Side-chain replacements in a nanobody against a LytR/CpsA/Psr domain

The target is a LytR/CpsA/Psr regulator C-terminal domain-containing protein from Gemmatimonadota.

Target sequence: MRRVALAVITLAVGAAGVWWTWQRLAADQSEFPIPGEGDHVAVEVLNATGIDGLARAITRQLRHRGIDVVYFGTAPTDTLQTTIIAVRGADTAVAGRVRDALGVGRIVIDQDPRLLLDASVLLGRDAAPTGHFSP

Starting nanobody, numbered sequentially along the chain: QVQLVEYGGGSVQAGGYLRLSCVASGSISSALFLGWYRQAPGKERELVASILVGDIIKYADSVKGRFTISRDNAKNTVYLQMNSLKPEDTAVYYCAALLFLSSGPLYWGQGTQVTVSS

This is the structural model for those sequences.
Amino acid sequence: MRRVALAVITLAVGAAGVWWTWQRLAADQSEFPIPGEGDHVAVEVLNATGIDGLARAITRQLRHRGIDVVYFGTAPTDTLQTTIIAVRGADTAVAGRVRDALGVGRIVIDQDPRLLLDASVLLGRDAAPTGHFSP
Amino acid sequence: QVQLVEYGGGSVQAGGYLRLSCVASGSISSALFLGWYRQAPGKERELVASILVGDIIKYADSVKGRFTISRDNAKNTVYLQMNSLKPEDTAVYYCAALLFLSSGPLYWGQGTQVTVSS
């Protein structure tokens, strides 16, 4: 009788410990959101100013803020004063996040699901620093 | 692969007008950039008018008030209305577009000659 009761208590404590550990692991996993879904913002950045290295510099700034710049380069025009943030994807709220990270930009809606991008950014001179910068 | 073909070039006297058309073999409705360039003999090619995404239109200072860029997405066509033409507007005019991806190539037409005589 005593040995059977002790074995039952030991199994019950072991099972409770496993269940309690599993509950803590499940709770911890729920505190680590899966990256890329819902929070991922993919953009392209084009320099429309003629200022050498501006697209690269802004790309570093955006990537530091967690924005995935999938391409940067030079636009076919170099006279843009006001930065344009074109919403390309379905999530139109993404433009506000990009503008907050840039500090400037006019938001336009021009969605095209074929592009597989959240936004296209055309940099104007308002995105350039007022002093010397290194590209 | 998209192709651009310019139409409407020709000879005109100063003060005259011409309308250029650029017909694309594919959709232009979501183009990031649509533009007209010109190149006079011995000079570098220059942008004279453009439509950016969001219908933002820009002109070179030398053509402001005289030239008007527009588009018809249903016809995949970009226009350049050129009024009050001057001899210095004489050039080959090229249509250019950045269409599907900003990382993709800038597409060019073959050009159309515009000649403005005194």
């Amino acid at each position: 009788m005593r040995r059977v009761a002790l074995a039952v208590i030991t199994l019950a404590v072991g099972a409770a410990g496993v269940w309690w550990t599993w509950q803590r692991l499940a709770a911890d996993q729920s505190e680590f959101p899966i990256p890329g879904e819902g929070d991922h913002v993919a953009v392209e950045v084009l320099n429309a100013t003629g200022i050498d290295g501006l697209a690269r510099a802004i790309t570093r700034q955006l990537r530091h803020r967690g924005i995935d710049v999938v391409y940067f380069g030079t636009a076919p025009t170099d006279t843009l004063q006001t930065t344009i943030i074109a919403v390309r994807g379905a999530d139109t709220a993404v433009a506000g996040r990009v503008r907050d990270a840039l500090g400037v930009g006019r938001i336009v809606i021009d969605q095209d699901p074929r592009l597989l991008l959240d936004a296209s950014v055309l940099l104007g001179r308002d995105a350039a620093p007022t002093g010397h910068f290194s590209p | 692969q998209v192709q651009l073909v310019e139409y409407g070039g020709g000879s005109v006297q100063a003060g005259g007008y011409l309308r250029l058309s650029c017909v694309a073999s594919g959709s232009i409705s979501s183009a990031l950039f649509l533009g007209w360039y010109r190149q006079a003999p011995g000079k570098e090619r220059e942008l004279v008018a453009s439509i950016l995404v969001g219908d933002i239109i820009k002109y070179a200072d030398s053509v402001k008030g005289r030239f008007t860029i527009s588009r018809d997405n249903a016809k995949n066509t970009v226009y350049l209305q050129m009024n009050s033409l001057k001899p210095e507007d004489t050039a080959v005019y090229y249509c250019a577009a950045l269409l599907f991806l900003s990382s993709g190539p800038l597409y060019w037409g073959q050009g159309t000659q515009v000649t403005v005589s005194s």

All structures and effects on binding described here come from computation, not from experiment.

The first mutant combines L98G and S103P in the nanobody's CDR3, where Leu98 rests on target Pro76 and Ser103 on target Tyr71. It ranks lower than the starting design, which is our reference until a better design replaces it. No reliable pose emerges. Glycine removes a nonpolar contact and proline restricts the backbone, so either could be responsible.

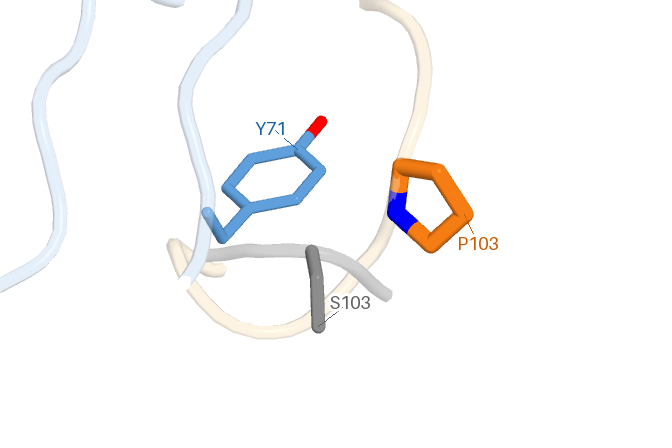
S103P beside target Tyr71, with the old side chain in gray, the new one in orange and target residues in blue. Each close-up shows one of several predicted models, with close polar atoms joined by dashes; some don't hold up in repeat predictions, and the text doesn't count them.

S102W replaces a CDR3 serine that hydrogen-bonds to target Glu44 through both backbone and side chain, and also touches target Leu46. The replacement is predicted to be very harmful. The complex cannot be modelled with confidence; tryptophan probably is too large for this polar site.

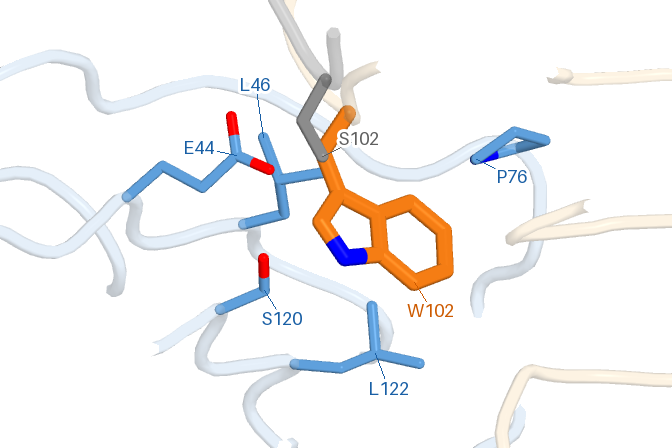
S102W with target Glu44, Leu46 and Pro76.

Next come S30E and L101Y together. In CDR1, Ser30 hydrogen-bonds to target Arg88, Asp112 and Arg114, while Leu101 in CDR3 lies against target Leu115. This mutant ranks far lower, and its placement is uncertain. Glutamate may be repelled by Asp112, or tyrosine may be too bulky.

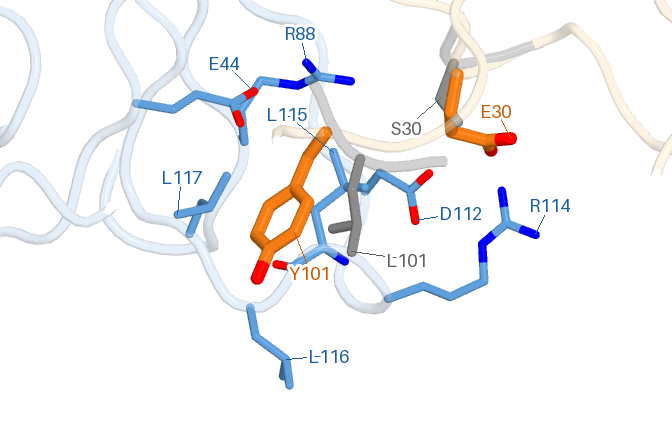
S30E and L101Y laid onto the reference pose, with target Glu44, Arg88, Asp112, Arg114 and Leu115.

I56L alters a CDR2 residue that sits against target Ile84 and Arg106. The change is predicted to be harmless but brings no gain. Leucine only grazes target Leu80 and Ile84, while nanobody Leu101 picks up target Glu44. Close packing at position 56 seems dispensable.

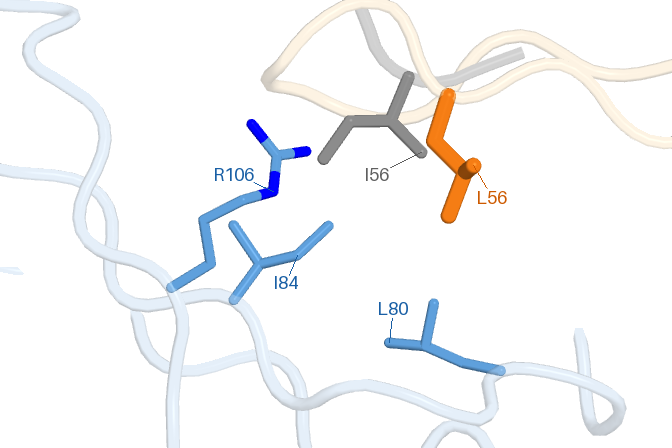
I56L with target Leu80, Ile84 and Arg106.

L52Y, also in CDR2, replaces a leucine nestled among target Thr77, Ile84 and Leu122. The modelled interaction gets weaker. With no dependable pose to inspect, we can only infer that an aromatic ring fits this largely nonpolar patch poorly.

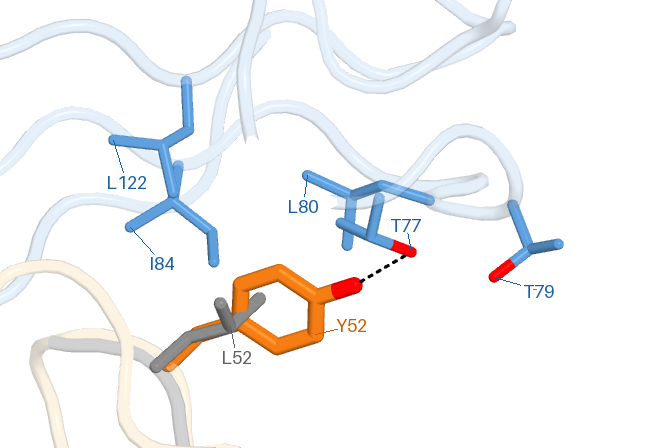
L52Y with target Thr77, Ile84 and Leu122.

L101A shortens the CDR3 leucine that touches target Leu115. This mutant is expected to be a stronger binder and becomes the reference. Ala101 makes a backbone hydrogen bond to target Glu44 and lies against that residue, Leu46 and Tyr71. Elsewhere on the nanobody, Leu32 gains target Ser120, Leu52 loses target Ile84, and Ser102 loses its side-chain bond to Glu44 and its contact with Leu46. The small side chain probably lets the loop settle differently.

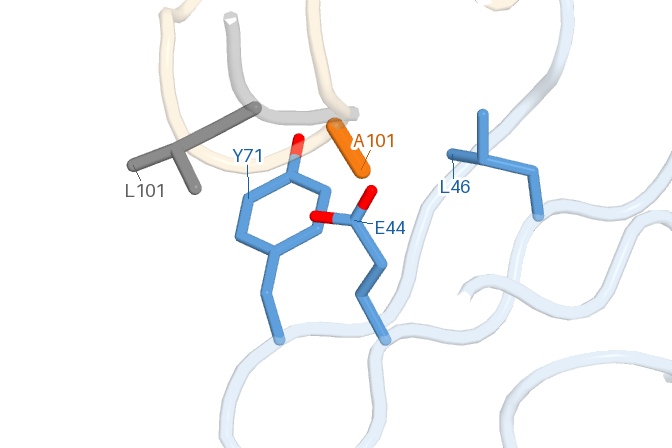
L101A with target Glu44, Leu46 and Tyr71, the old binder laid onto the new pose.

V53M lengthens a CDR2 valine surrounded by target Ile84, Ala86, Asp110 and Leu122. The mutant ranks far lower. It has no convincing pose, which suggests that the site has little room beyond a compact side chain.

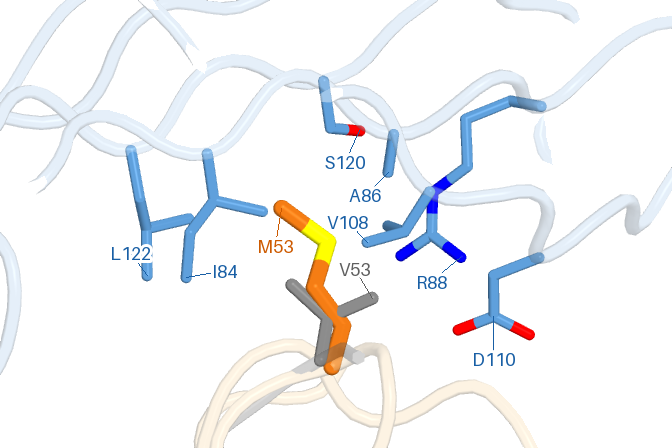
V53M with target Ile84, Ala86, Asp110 and Leu122.

L52I acts on the CDR2 leucine whose only steady partner is now target Thr77. The replacement is predicted to be helpful and is carried forward. Isoleucine touches the same threonine, so the contacts do not explain the gain. Branching near the backbone may suit the local conformation.

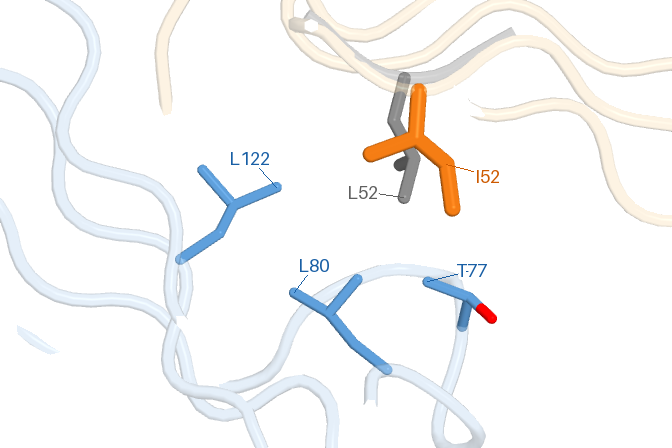
L52I with target Thr77, Leu80 and Leu122.

F100Y and G104D are made together in CDR3. Phe100 leans on target Leu115, and Gly104 has no lasting target contact. The modelled interaction gets much stronger, and both replacements enter the reference. Tyr100 lies among target Arg88, Asp112, Arg114, Leu116 and Leu117, with a hydrogen bond to Asp112. Asp104 forms a salt bridge with Arg114, and nanobody Ser102 regains its side-chain bond to target Glu44. Both ring packing and charge pairing could contribute, and this mutant alone cannot separate them.

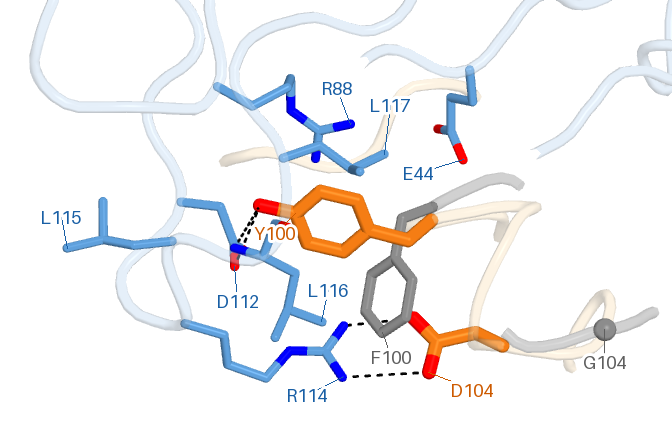
F100Y and G104D with target Arg88, Asp112, Arg114, Leu116 and Leu117.

D104Y replaces the aspartate paired with target Arg114. A weaker binder is expected. Tyrosine merely brushes target Tyr71 and Thr74, and nanobody Tyr100 shifts away from target Arg88 and Asp112 toward Leu115. The salt bridge may therefore also help position the neighbouring ring.

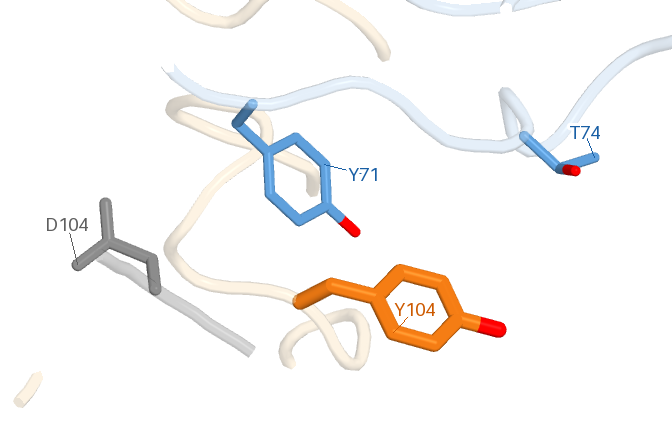
D104Y with target Tyr71 and Thr74, the old binder laid onto the new pose.

I52L and D104T alter the nanobody's contacts with target Thr77 and Arg114, respectively. The pair ranks lower. Leu52 reaches target Leu80 and Leu122 as well as Thr77, but Thr104 finds no stable partner. Nanobody Tyr100 loses target Arg88, Val53 loses target Ala86, and Lys58 loses its hydrogen bond to the backbone of target Thr79. Either replacement could account for the decline, since each undoes a feature of an earlier improvement.

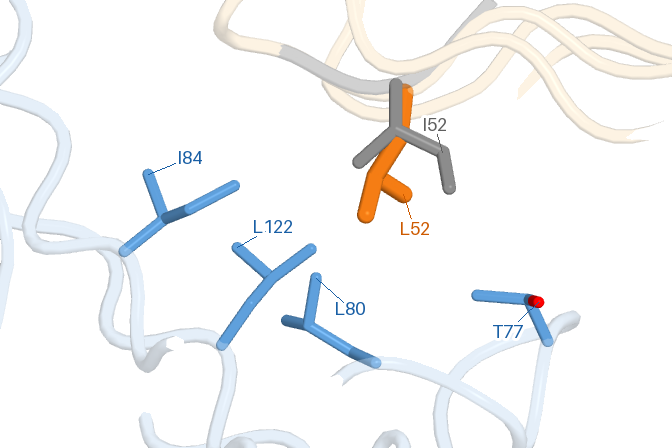
I52L with target Thr77, Leu80 and Leu122.

S30V replaces the CDR1 serine that bonds to target Arg88 through its backbone and to Asp112 through its hydroxyl. The rank is essentially unchanged, so serine stays. Valine keeps the backbone bond and rests against target Asp110 and Asp112. The hydroxyl appears optional, perhaps because packing compensates for it.

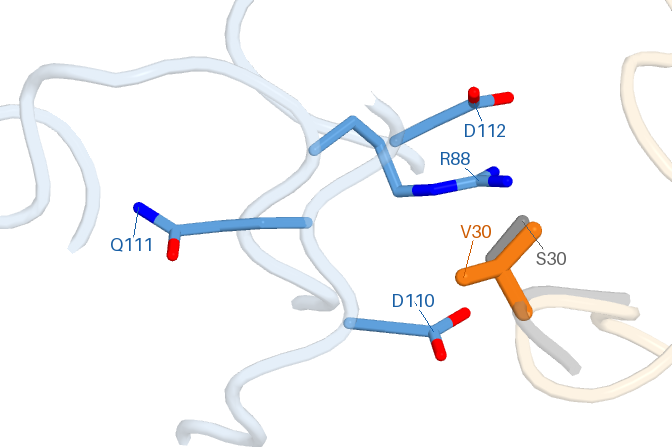
S30V with target Arg88, Asp110 and Asp112.

A101L restores leucine where alanine touches target Leu46 and Tyr71 and makes a backbone bond to Glu44. This is predicted to be very harmful. Leucine keeps all those contacts, yet nanobody Tyr100 loses target Arg88 and Asp112. The extra bulk seems to be paid for next door, by displacing the ring.

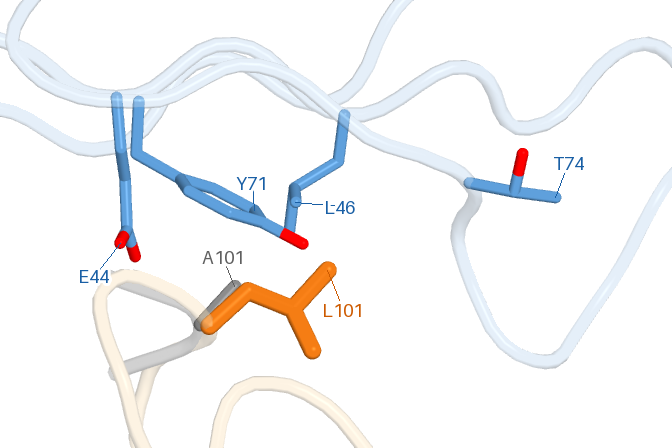
A101L with target Glu44, Leu46 and Tyr71.

I52K puts lysine in place of the CDR2 isoleucine on target Thr77. The mutant is expected to be a much weaker binder. No trustworthy pose is found, plausibly because a charged group is costly to bury near target Leu80, Ile84 and Leu122.

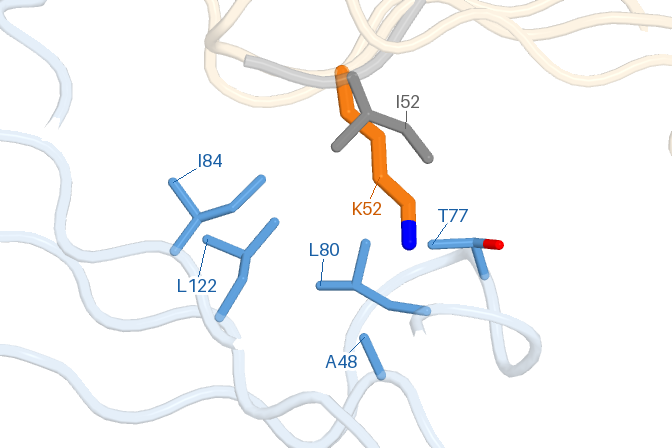
I52K laid onto the reference pose, with target Thr77, Leu80, Ile84 and Leu122.

L98K changes the CDR3 leucine resting on target Pro76. The modelled interaction gets much weaker. Lysine still touches Pro76 and adds target Leu46, but nanobody Tyr100 again leaves target Arg88 and Asp112 for Leu115. A charge against these nonpolar residues probably disturbs the loop.

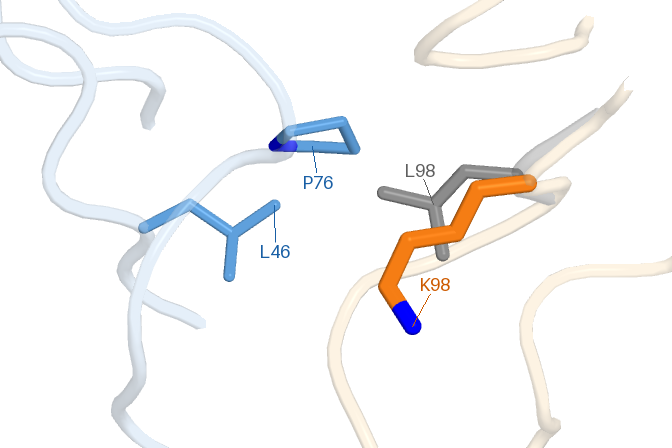
L98K with target Leu46 and Pro76.

Y100F removes the hydroxyl from the CDR3 ring that hydrogen-bonds to target Asp112 and lies among Arg88, Arg114, Leu116 and Leu117. The replacement is predicted to be harmless, without any gain, and tyrosine is retained. Phenylalanine loses the hydrogen bond but packs against the same residues. This mutant differs from the design before F100Y and G104D only by Asp104, so the aspartate evidently supplies most of that large improvement.

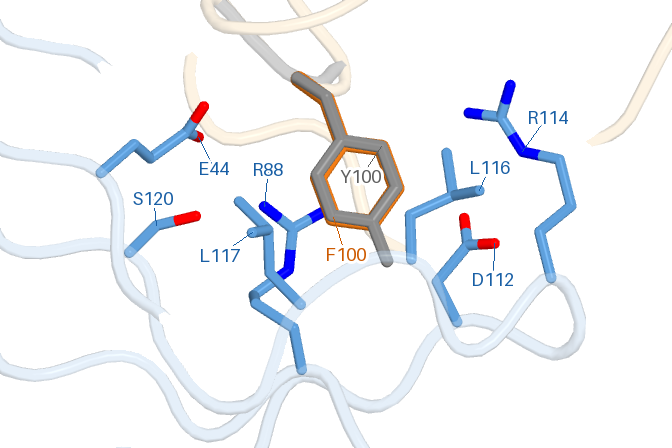
Y100F with target Arg88, Asp112, Arg114, Leu116 and Leu117.

V53Y and D104Q alter the valine against target Ala86, Asp110 and Leu122 and the aspartate paired with target Arg114. Together they rank far lower, with no credible pose. Crowding at position 53 and loss of charge at 104 both fit earlier results, but their shares are unknown.

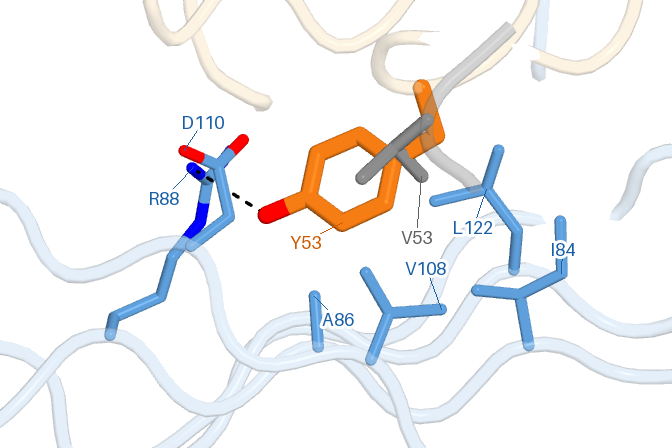
V53Y with target Ala86, Asp110 and Leu122.

A101H introduces a ring where the CDR3 alanine meets target Glu44, Leu46 and Tyr71. A much weaker binder is expected. Histidine lies against target Leu115 and Leu117 instead, and its backbone no longer bonds to Glu44. Nanobody Leu32 loses target Arg88 and Leu122, and Lys58 loses its bond to target Thr79. Once more, a larger residue at 101 appears to unsettle the wider interface.

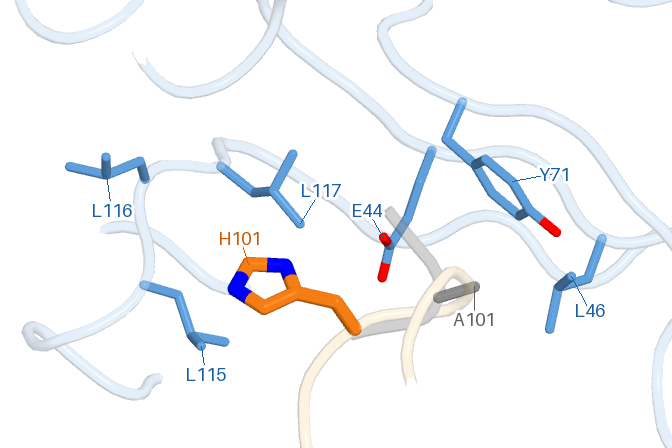
A101H with target Glu44, Leu46, Tyr71, Leu115 and Leu117.

The best design overall carries L52I, F100Y, L101A and G104D. It ranks far higher than the starting nanobody, and its interface is predicted with confidence.

Final sequence: QVQLVEYGGGSVQAGGYLRLSCVASGSISSALFLGWYRQAPGKERELVASIIVGDIIKYADSVKGRFTISRDNAKNTVYLQMNSLKPEDTAVYYCAALLYASSDPLYWGQGTQVTVSS

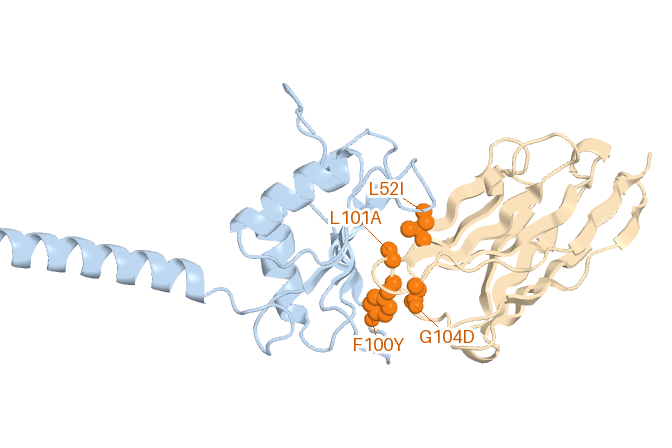
The final complex, with the target in pale blue, the nanobody in pale orange and side chains that differ from the start as orange spheres.

The predictions favor a CDR3 with aspartate at 104 to pair with target Arg114, and an aromatic ring at 100, either tyrosine or phenylalanine, among target Arg88, Asp112, Leu116 and Leu117. They favor small residues next to that ring, with alanine at 101 and serine at 102 bonding to target Glu44, and nonpolar leucine at 98 on target Pro76. In CDR2 they prefer compact, branched side chains: isoleucine at 52 on target Thr77, and valine at 53 against target Ala86, Asp110 and Leu122. Nanobody positions 30 and 56 tolerate the modest changes tried singly.

The changes to avoid, by the same predictions, are added bulk at nanobody positions 52, 53, 101 and 102, lysine at 52 or 98, and loss of the negative charge at 104. A replacement that keeps or adds local contacts can still rank lower, and here that often coincides with the ring at 100 slipping away from target Arg88 and Asp112.